Side-chain variants of a minibinder against a Knr4/Smi1-like protein

The target is a Knr4/Smi1-like domain-containing protein from Bacillaceae. Its binding site spans helices, strands and loops, and mixes acidic side chains with small nonpolar and aromatic ones.

Target sequence: MNNYITWKYREEEVSEAKVVELGQQLGFQLPQDYIDCVKVNGGASVEPESFMAGTIERCFGGLFRYDDEENVDYIVKVYEDYQPSLPEKIFPFADDPAGNLICFDYSSSETNPFIVFWDHEGAWEKEAIMEEEGLTSEEAEVYMREQLTYVAASFTELLESLRDSEG

Starting minibinder, 70 residues: MKKETAERLISILERAIAILMGQVVEVREIEKNSGGEDQDMAHEIWKILKFLIRSAIVARLRVRGLKRPN

Modelled complex:
Amino acid sequence: MNNYITWKYREEEVSEAKVVELGQQLGFQLPQDYIDCVKVNGGASVEPESFMAGTIERCFGGLFRYDDEENVDYIVKVYEDYQPSLPEKIFPFADDPAGNLICFDYSSSETNPFIVFWDHEGAWEKEAIMEEEGLTSEEAEVYMREQLTYVAASFTELLESLRDSEG
Amino acid sequence: MKKETAERLISILERAIAILMGQVVEVREIEKNSGGEDQDMAHEIWKILKFLIRSAIVARLRVRGLKRPN
């Protein structure tokens, strides 16, 4: 439990079953601490909002939503939009203010993902990387993972790290 | 898609993203320094700008993916 954070501008609550179902539809077993949060705080921003990705201070934008299939922040739409440019085993669960992504990384565990930050400025679709750079699929995946920066060991750890910016 | 067309469309989208990112910085400053109705409106405008940026980012990724090798 995070004693120092406030969720703001939350959208409608959804059932836990709905969150689990959509995660599974997209191929992921979502961590319970995130499920407990997003089922009531979908669409919300958070205060304080700042965290470290490597040596760079970043801002938490908002959680994606599990309701309202027509909404641009609907998790299935977000995943479909970005999946061609995301490495394997990466699930985007939130954004930052400028359209970068905060993601679960399942590369080390199917059930206990860690948190990474994905920067859209250097991103390319995998097929374009393979053609442009003359890379195999496996080499392209290595290239794509260079867009990821480690953030935290878990969703709860990310939330506990949130602080005010001194920028 | 022709290489030349893709490059021109990518350049247009990159410039749009840069402009929109600057506007996000400004609206977020307003949101952080405001309260009440002013803060709520700044937040709504930020959500609009995020949607525009995302649309431009996704379009750029797709044009990059359609670019033909020469």

The binder's second helix supplies most of the starting interface. Its Lys47 pairs with target Glu11, Lys50 with target Asp95, and Arg54 with target Asp73 and Asp95. From the first helix, Met21 and Val24 cover the target loop at Pro97 and Ala98, while Arg28 and Lys32 pair with target Glu49. All structures and outcomes described here are computed from models of the interface, not measured. Edits are always in the binder, and target residues are identified as such.

Changing tryptophan 46 to isoleucine is predicted to be harmless. In the second helix, the indole lies against target Gly61 and Pro97, whereas the smaller isoleucine finds no lasting partner. That packing appears dispensable here, but with nothing gained, the starting design remains the running best.

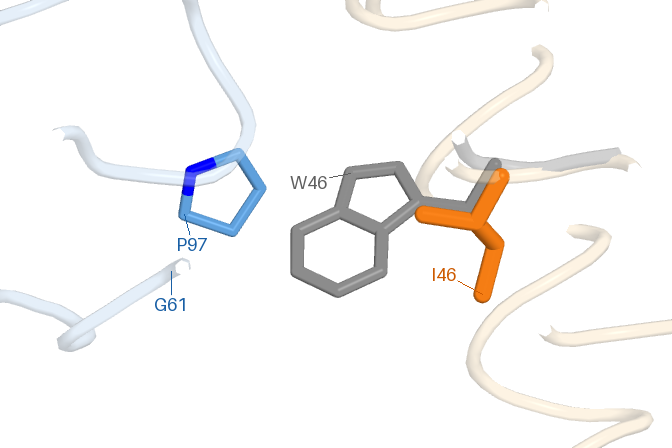
Tryptophan 46 (gray) to isoleucine (orange), with target Gly61 and Pro97 in blue. Each close-up shows one of several predicted models, with close polar atoms joined by dashes; a bond that most other predictions lack is treated as absent in the text.

With proline 69 to histidine, the modelled interface is essentially unchanged. The proline, in the binder's terminal loop, only grazes target Glu131, and histidine makes no persistent contact. The position probably lies too far out to matter, and proline stays.

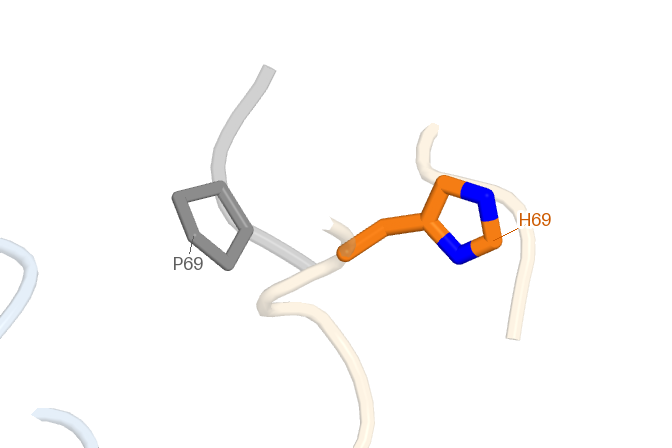
Proline 69 to histidine, with the old binder laid onto the new pose and no target residue near enough to draw.

The edit of lysine 32 to arginine leaves predicted binding about the same and is not kept. Either side chain forms a salt bridge from the first helix to target Glu49, suggesting that the two cations are interchangeable here. A salt bridge also appears between binder Arg68 and target Glu131, without evident benefit.

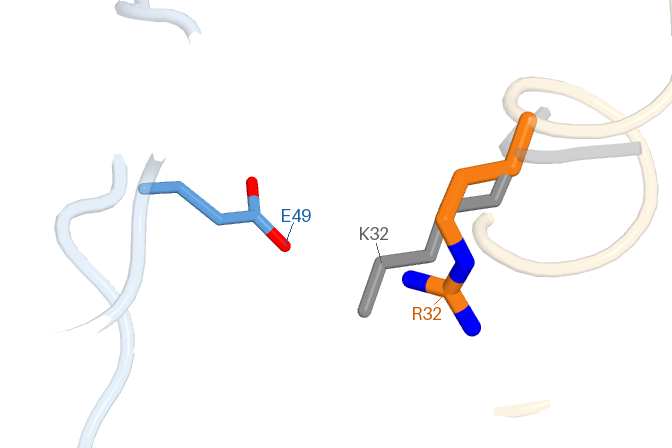
Lysine 32 to arginine, beside target Glu49.

Changing isoleucine 53 to valine is predicted to improve binding. Isoleucine at this second-helix position brushes target Ala98; valine, one carbon smaller, lightly meets both Ala98 and Gly99, while binder Arg28 comes away from target Pro97. A shorter side chain may sit more comfortably against this loop, although such faint contacts do not establish the cause. The variant becomes the running best.

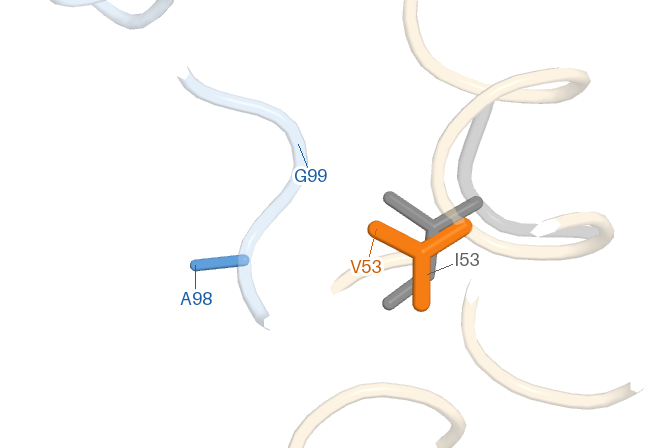
Isoleucine 53 to valine, with target Ala98 and Gly99.

The modelled interface deteriorates on changing histidine 43 to valine. Both residues rest against target Tyr9, but their neighbours rearrange. Binder Asp40 loses its hydrogen bond to that tyrosine, and binder Trp46 shifts onto it from target Gly61 and Pro97. New polar contacts from binder Glu31 to target Lys8 and Tyr9 do not compensate. Histidine may help seat this end of the second helix, and it is retained.

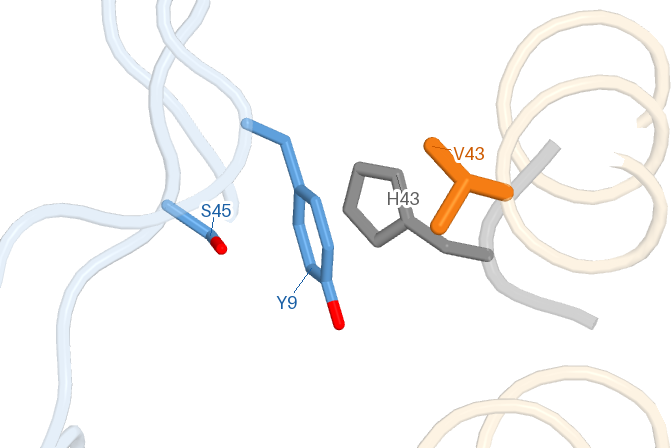
Histidine 43 to valine, near target Tyr9 and Ser45.

Trimming glutamine 39 to alanine is predicted to be neutral. Early in the second helix, glutamine only skims target Lys8 and Tyr9, so there seems little to lose. Alanine keeps a faint contact with the tyrosine, and binder Trp46 gains one with target Ser45. The running best is unchanged.

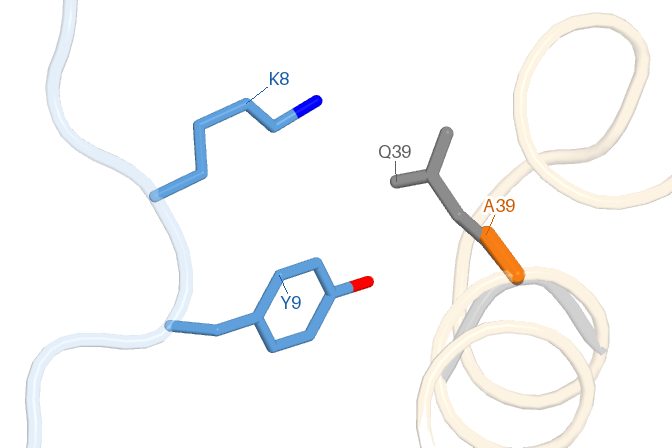
Glutamine 39 to alanine, with target Lys8 and Tyr9.

The variant that takes glycine 65 to arginine is expected to be a weaker binder. Glycine, late in the second helix, sits at the edge of contact with target Glu125 and Ala128. Arginine lies along that glutamate and forms a salt bridge with it, but binder Leu61 loses its packing against target Tyr82. Accommodating the long side chain may cost more than the charge pair returns, and glycine is kept.

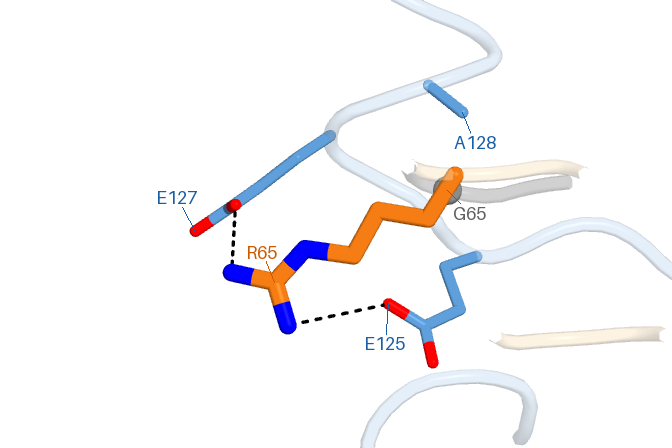
Glycine 65 to arginine, near target Glu125, Glu127 and Ala128.

On changing isoleucine 17 to tyrosine, the modelled interface improves. Isoleucine in the first helix has no stable contact with the target. Tyrosine reaches across to lie against target His120 and hydrogen-bonds to both that residue and the backbone of target Ala98, as suits a ring with a polar tip. Binder Met21 replaces Val24 against target Pro97, while salt bridges from Arg54 to target Asp95 and from Arg60 to target Glu121 are lost. The new contacts plausibly outweigh these losses in this setting, and Tyr17 joins Val53 in the running best.

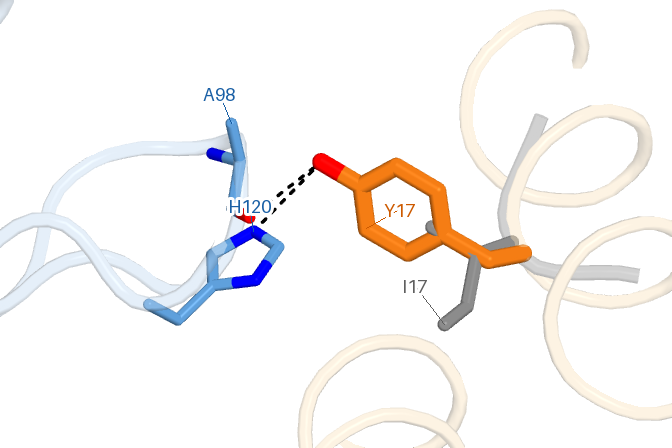
Isoleucine 17 to tyrosine, with target Ala98 and His120.

Taking tyrosine 17 to arginine makes little difference to predicted binding. Arginine gives up the tyrosine's hydrogen bonds and packing, and only brushes target His120 and Glu121. The contacts do not explain why this is tolerated, though loose attraction to the glutamate could contribute. Tyrosine remains in place.

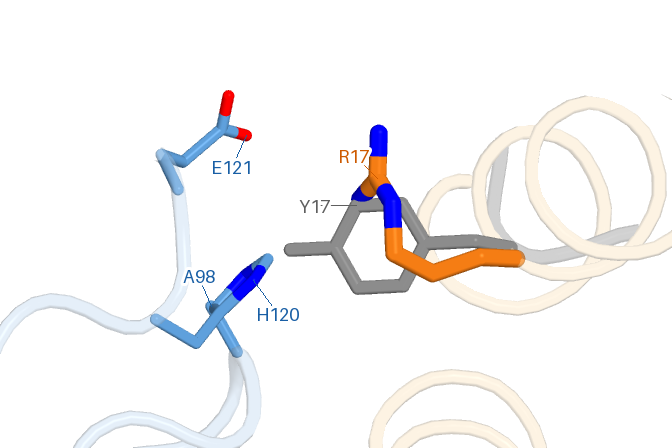
Tyrosine 17 to arginine, near target Ala98, His120 and Glu121.

The edit of arginine 62 to valine is predicted to be harmless. A salt bridge from the second helix to target Glu125 gives way to a glancing contact, and binder Arg64 loses its hydrogen bond to the backbone of target Ala123. These polar interactions may add little because water competes for them. The edit is not carried forward.

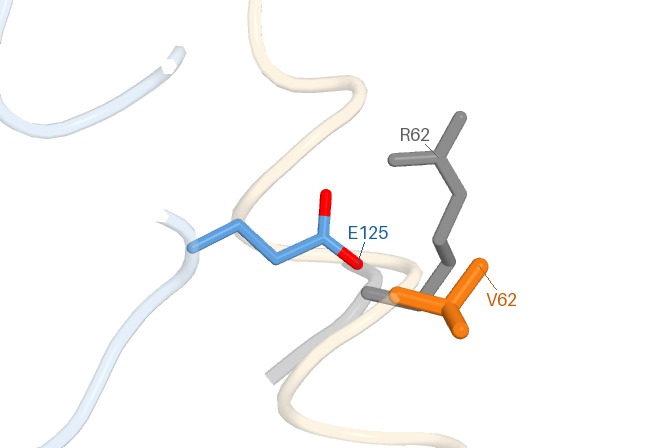
Arginine 62 to valine, beside target Glu125.

Shortening isoleucine 57 to valine is predicted to be helpful. Isoleucine, in the second helix, presses against target Gly99 and His120, and valine keeps only the histidine contact. Meanwhile binder Arg54 regains its salt bridge with target Asp95, and binder Lys50 settles against the same aspartate. The benefit may therefore come from better seating of the neighbouring charges. The running best now carries Tyr17, Val53 and Val57.

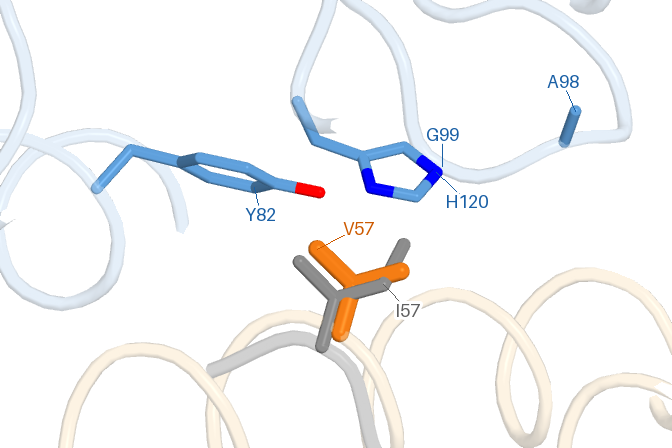
Isoleucine 57 to valine, among target Tyr82, Ala98, Gly99 and His120.

With valine 57 to methionine, the modelled interface holds level. Methionine keeps target His120 and extends to target Tyr82 and Gly99, while binder Val58 parts from target Asp81. Small size alone thus cannot explain valine's advantage over isoleucine; a flexible, unbranched chain may adapt where isoleucine fits less easily. Valine stays.

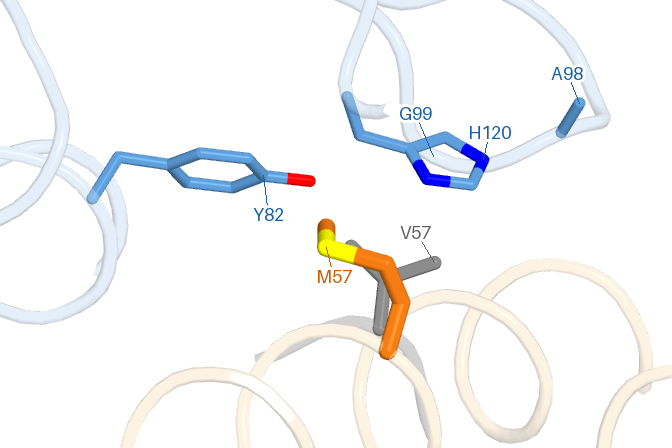
Valine 57 to methionine, among target Tyr82, Ala98, Gly99 and His120.

Changing arginine 64 to leucine is predicted neither to improve nor to impair binding. Arginine, late in the second helix, hydrogen-bonds to the backbone of target Ala123 and leans on target Trp124. Leucine only skirts these residues and target Ala128, and binder Arg60 loses its hydrogen bond to target His120. These contacts seem to contribute little on balance, and the running best keeps arginine.

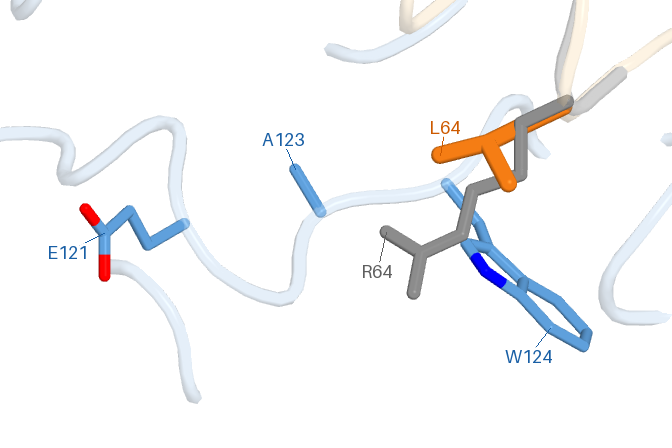
Arginine 64 to leucine, near target Glu121, Ala123 and Trp124.

The variant that takes glutamine 39 to glutamate is expected to bind about as well as the running best and is set aside. The carboxylate turns marginal contacts into a salt bridge with target Lys8 and a hydrogen bond to target Tyr9. The cost of stripping water from the charge may offset these gains, as may the loss of the hydrogen bond from binder Arg64 to the backbone of target Ala123.

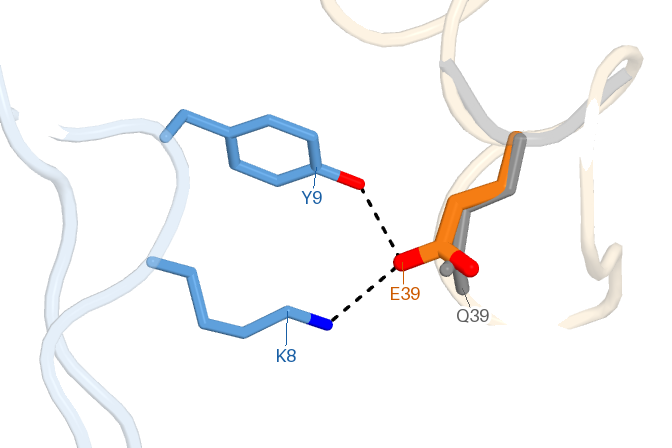
Glutamine 39 to glutamate, with target Lys8 and Tyr9.

Predicted binding scarcely moves with arginine 68 to tyrosine. In the terminal loop, arginine makes only slight contact with target Glu131, and tyrosine has no settled partner. Binder Lys67 now lies against that glutamate and forms a salt bridge, suggesting a tail that can rearrange at little cost. The edit is not adopted.

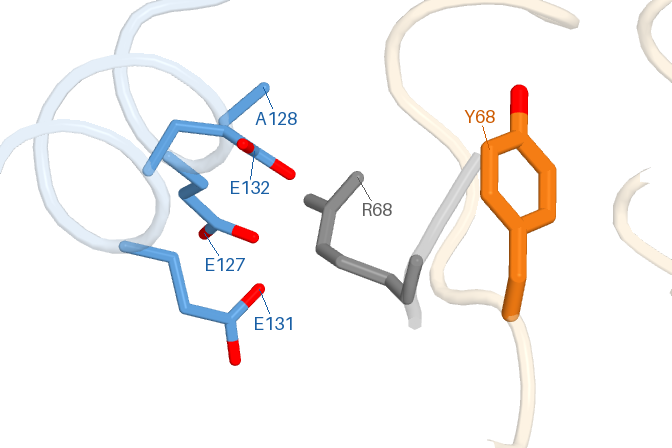
Arginine 68 to tyrosine, near target Glu127, Ala128, Glu131 and Glu132.

Returning tyrosine 17 to isoleucine is predicted to be harmless. The position loses its contacts with target Ala98 and His120, but binder Leu61 gains packing against target Tyr82 and Ser85, and binder Arg60 moves its hydrogen bond from target His120 to the backbone of target Glu121. Tyrosine was favored when the binder had Ile57, so its advantage may depend on that background. The running best retains Tyr17.

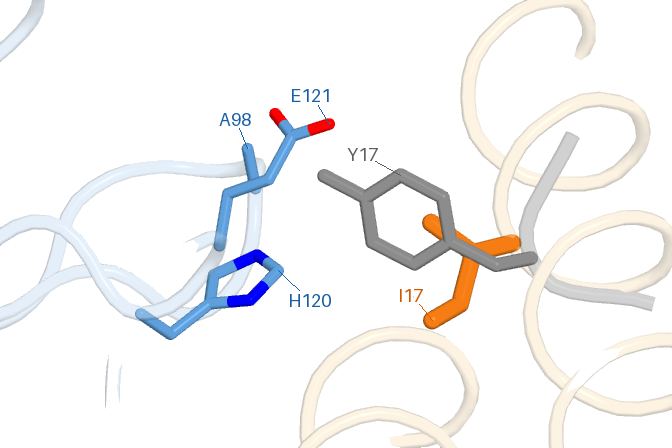
Tyrosine 17 to isoleucine, with target Ala98, His120 and Glu121.

Changing arginine 54 to aspartate is predicted to impair binding. From the middle of the second helix, arginine bridges target Asp73 and Asp95, hydrogen-bonds to the backbone of target Val72 and rests against target Tyr82. Aspartate loses all of this and puts a negative charge close to target Asp95; binder Arg64 also loses its hydrogen bond to target Ala123. The broken network and charge repulsion are the likely causes, and arginine is kept.

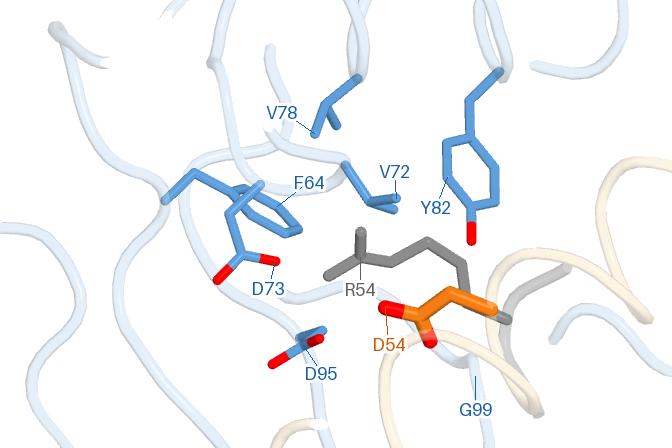
Arginine 54 to aspartate, with surrounding target residues including Val72, Asp73, Tyr82 and Asp95.

The best design overall combines isoleucine 17 to tyrosine, isoleucine 53 to valine and isoleucine 57 to valine. It is expected to be a far stronger binder than the starting design, and its interface is predicted with confidence.

Final sequence: MKKETAERLISILERAYAILMGQVVEVREIEKNSGGEDQDMAHEIWKILKFLVRSAVVARLRVRGLKRPN

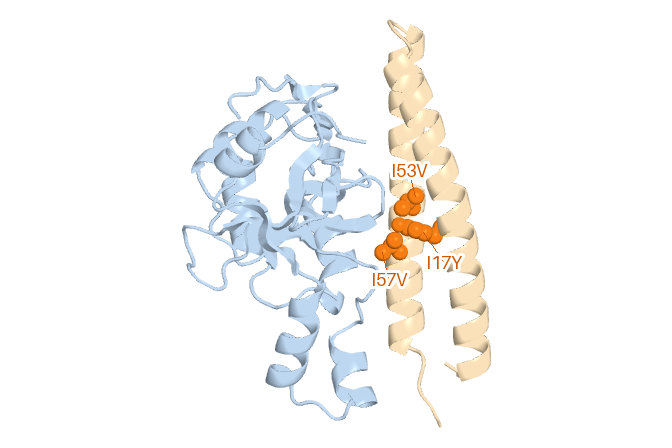
The final complex, with the target in pale blue, the binder in pale orange and the side chains that differ from the start as orange spheres.

For this target, the predictions favor a helix that presents positive charge to target Asp73 and Asp95. Binder Arg54 has the clearest support, with Lys50 alongside it in the models. Facing target Ala98, Gly99 and His120, valine is preferred to isoleucine at binder positions 53 and 57, and methionine serves about equally at 57. Histidine is preferred to valine at position 43, against target Tyr9. Tyrosine at position 17 adds hydrogen bonds and packing, although arginine matches it in one background and isoleucine in another. Binder Met21, Phe51, Val58 and Leu61 provide nonpolar contacts, and Arg28 and Lys47 provide salt bridges, but no variant tests them directly.

The predictions disfavor an acidic residue at binder position 54 and a bulky arginine in place of Gly65. They are largely indifferent to the edits tried at positions 32, 39, 46, 62, 64, 68 and 69, and extra salt bridges toward the ends of the second helix bring no computed gain. What they reward is a comfortable nonpolar fit beside the target loop from Pro97 to Gly99, with the neighbouring charge network preserved.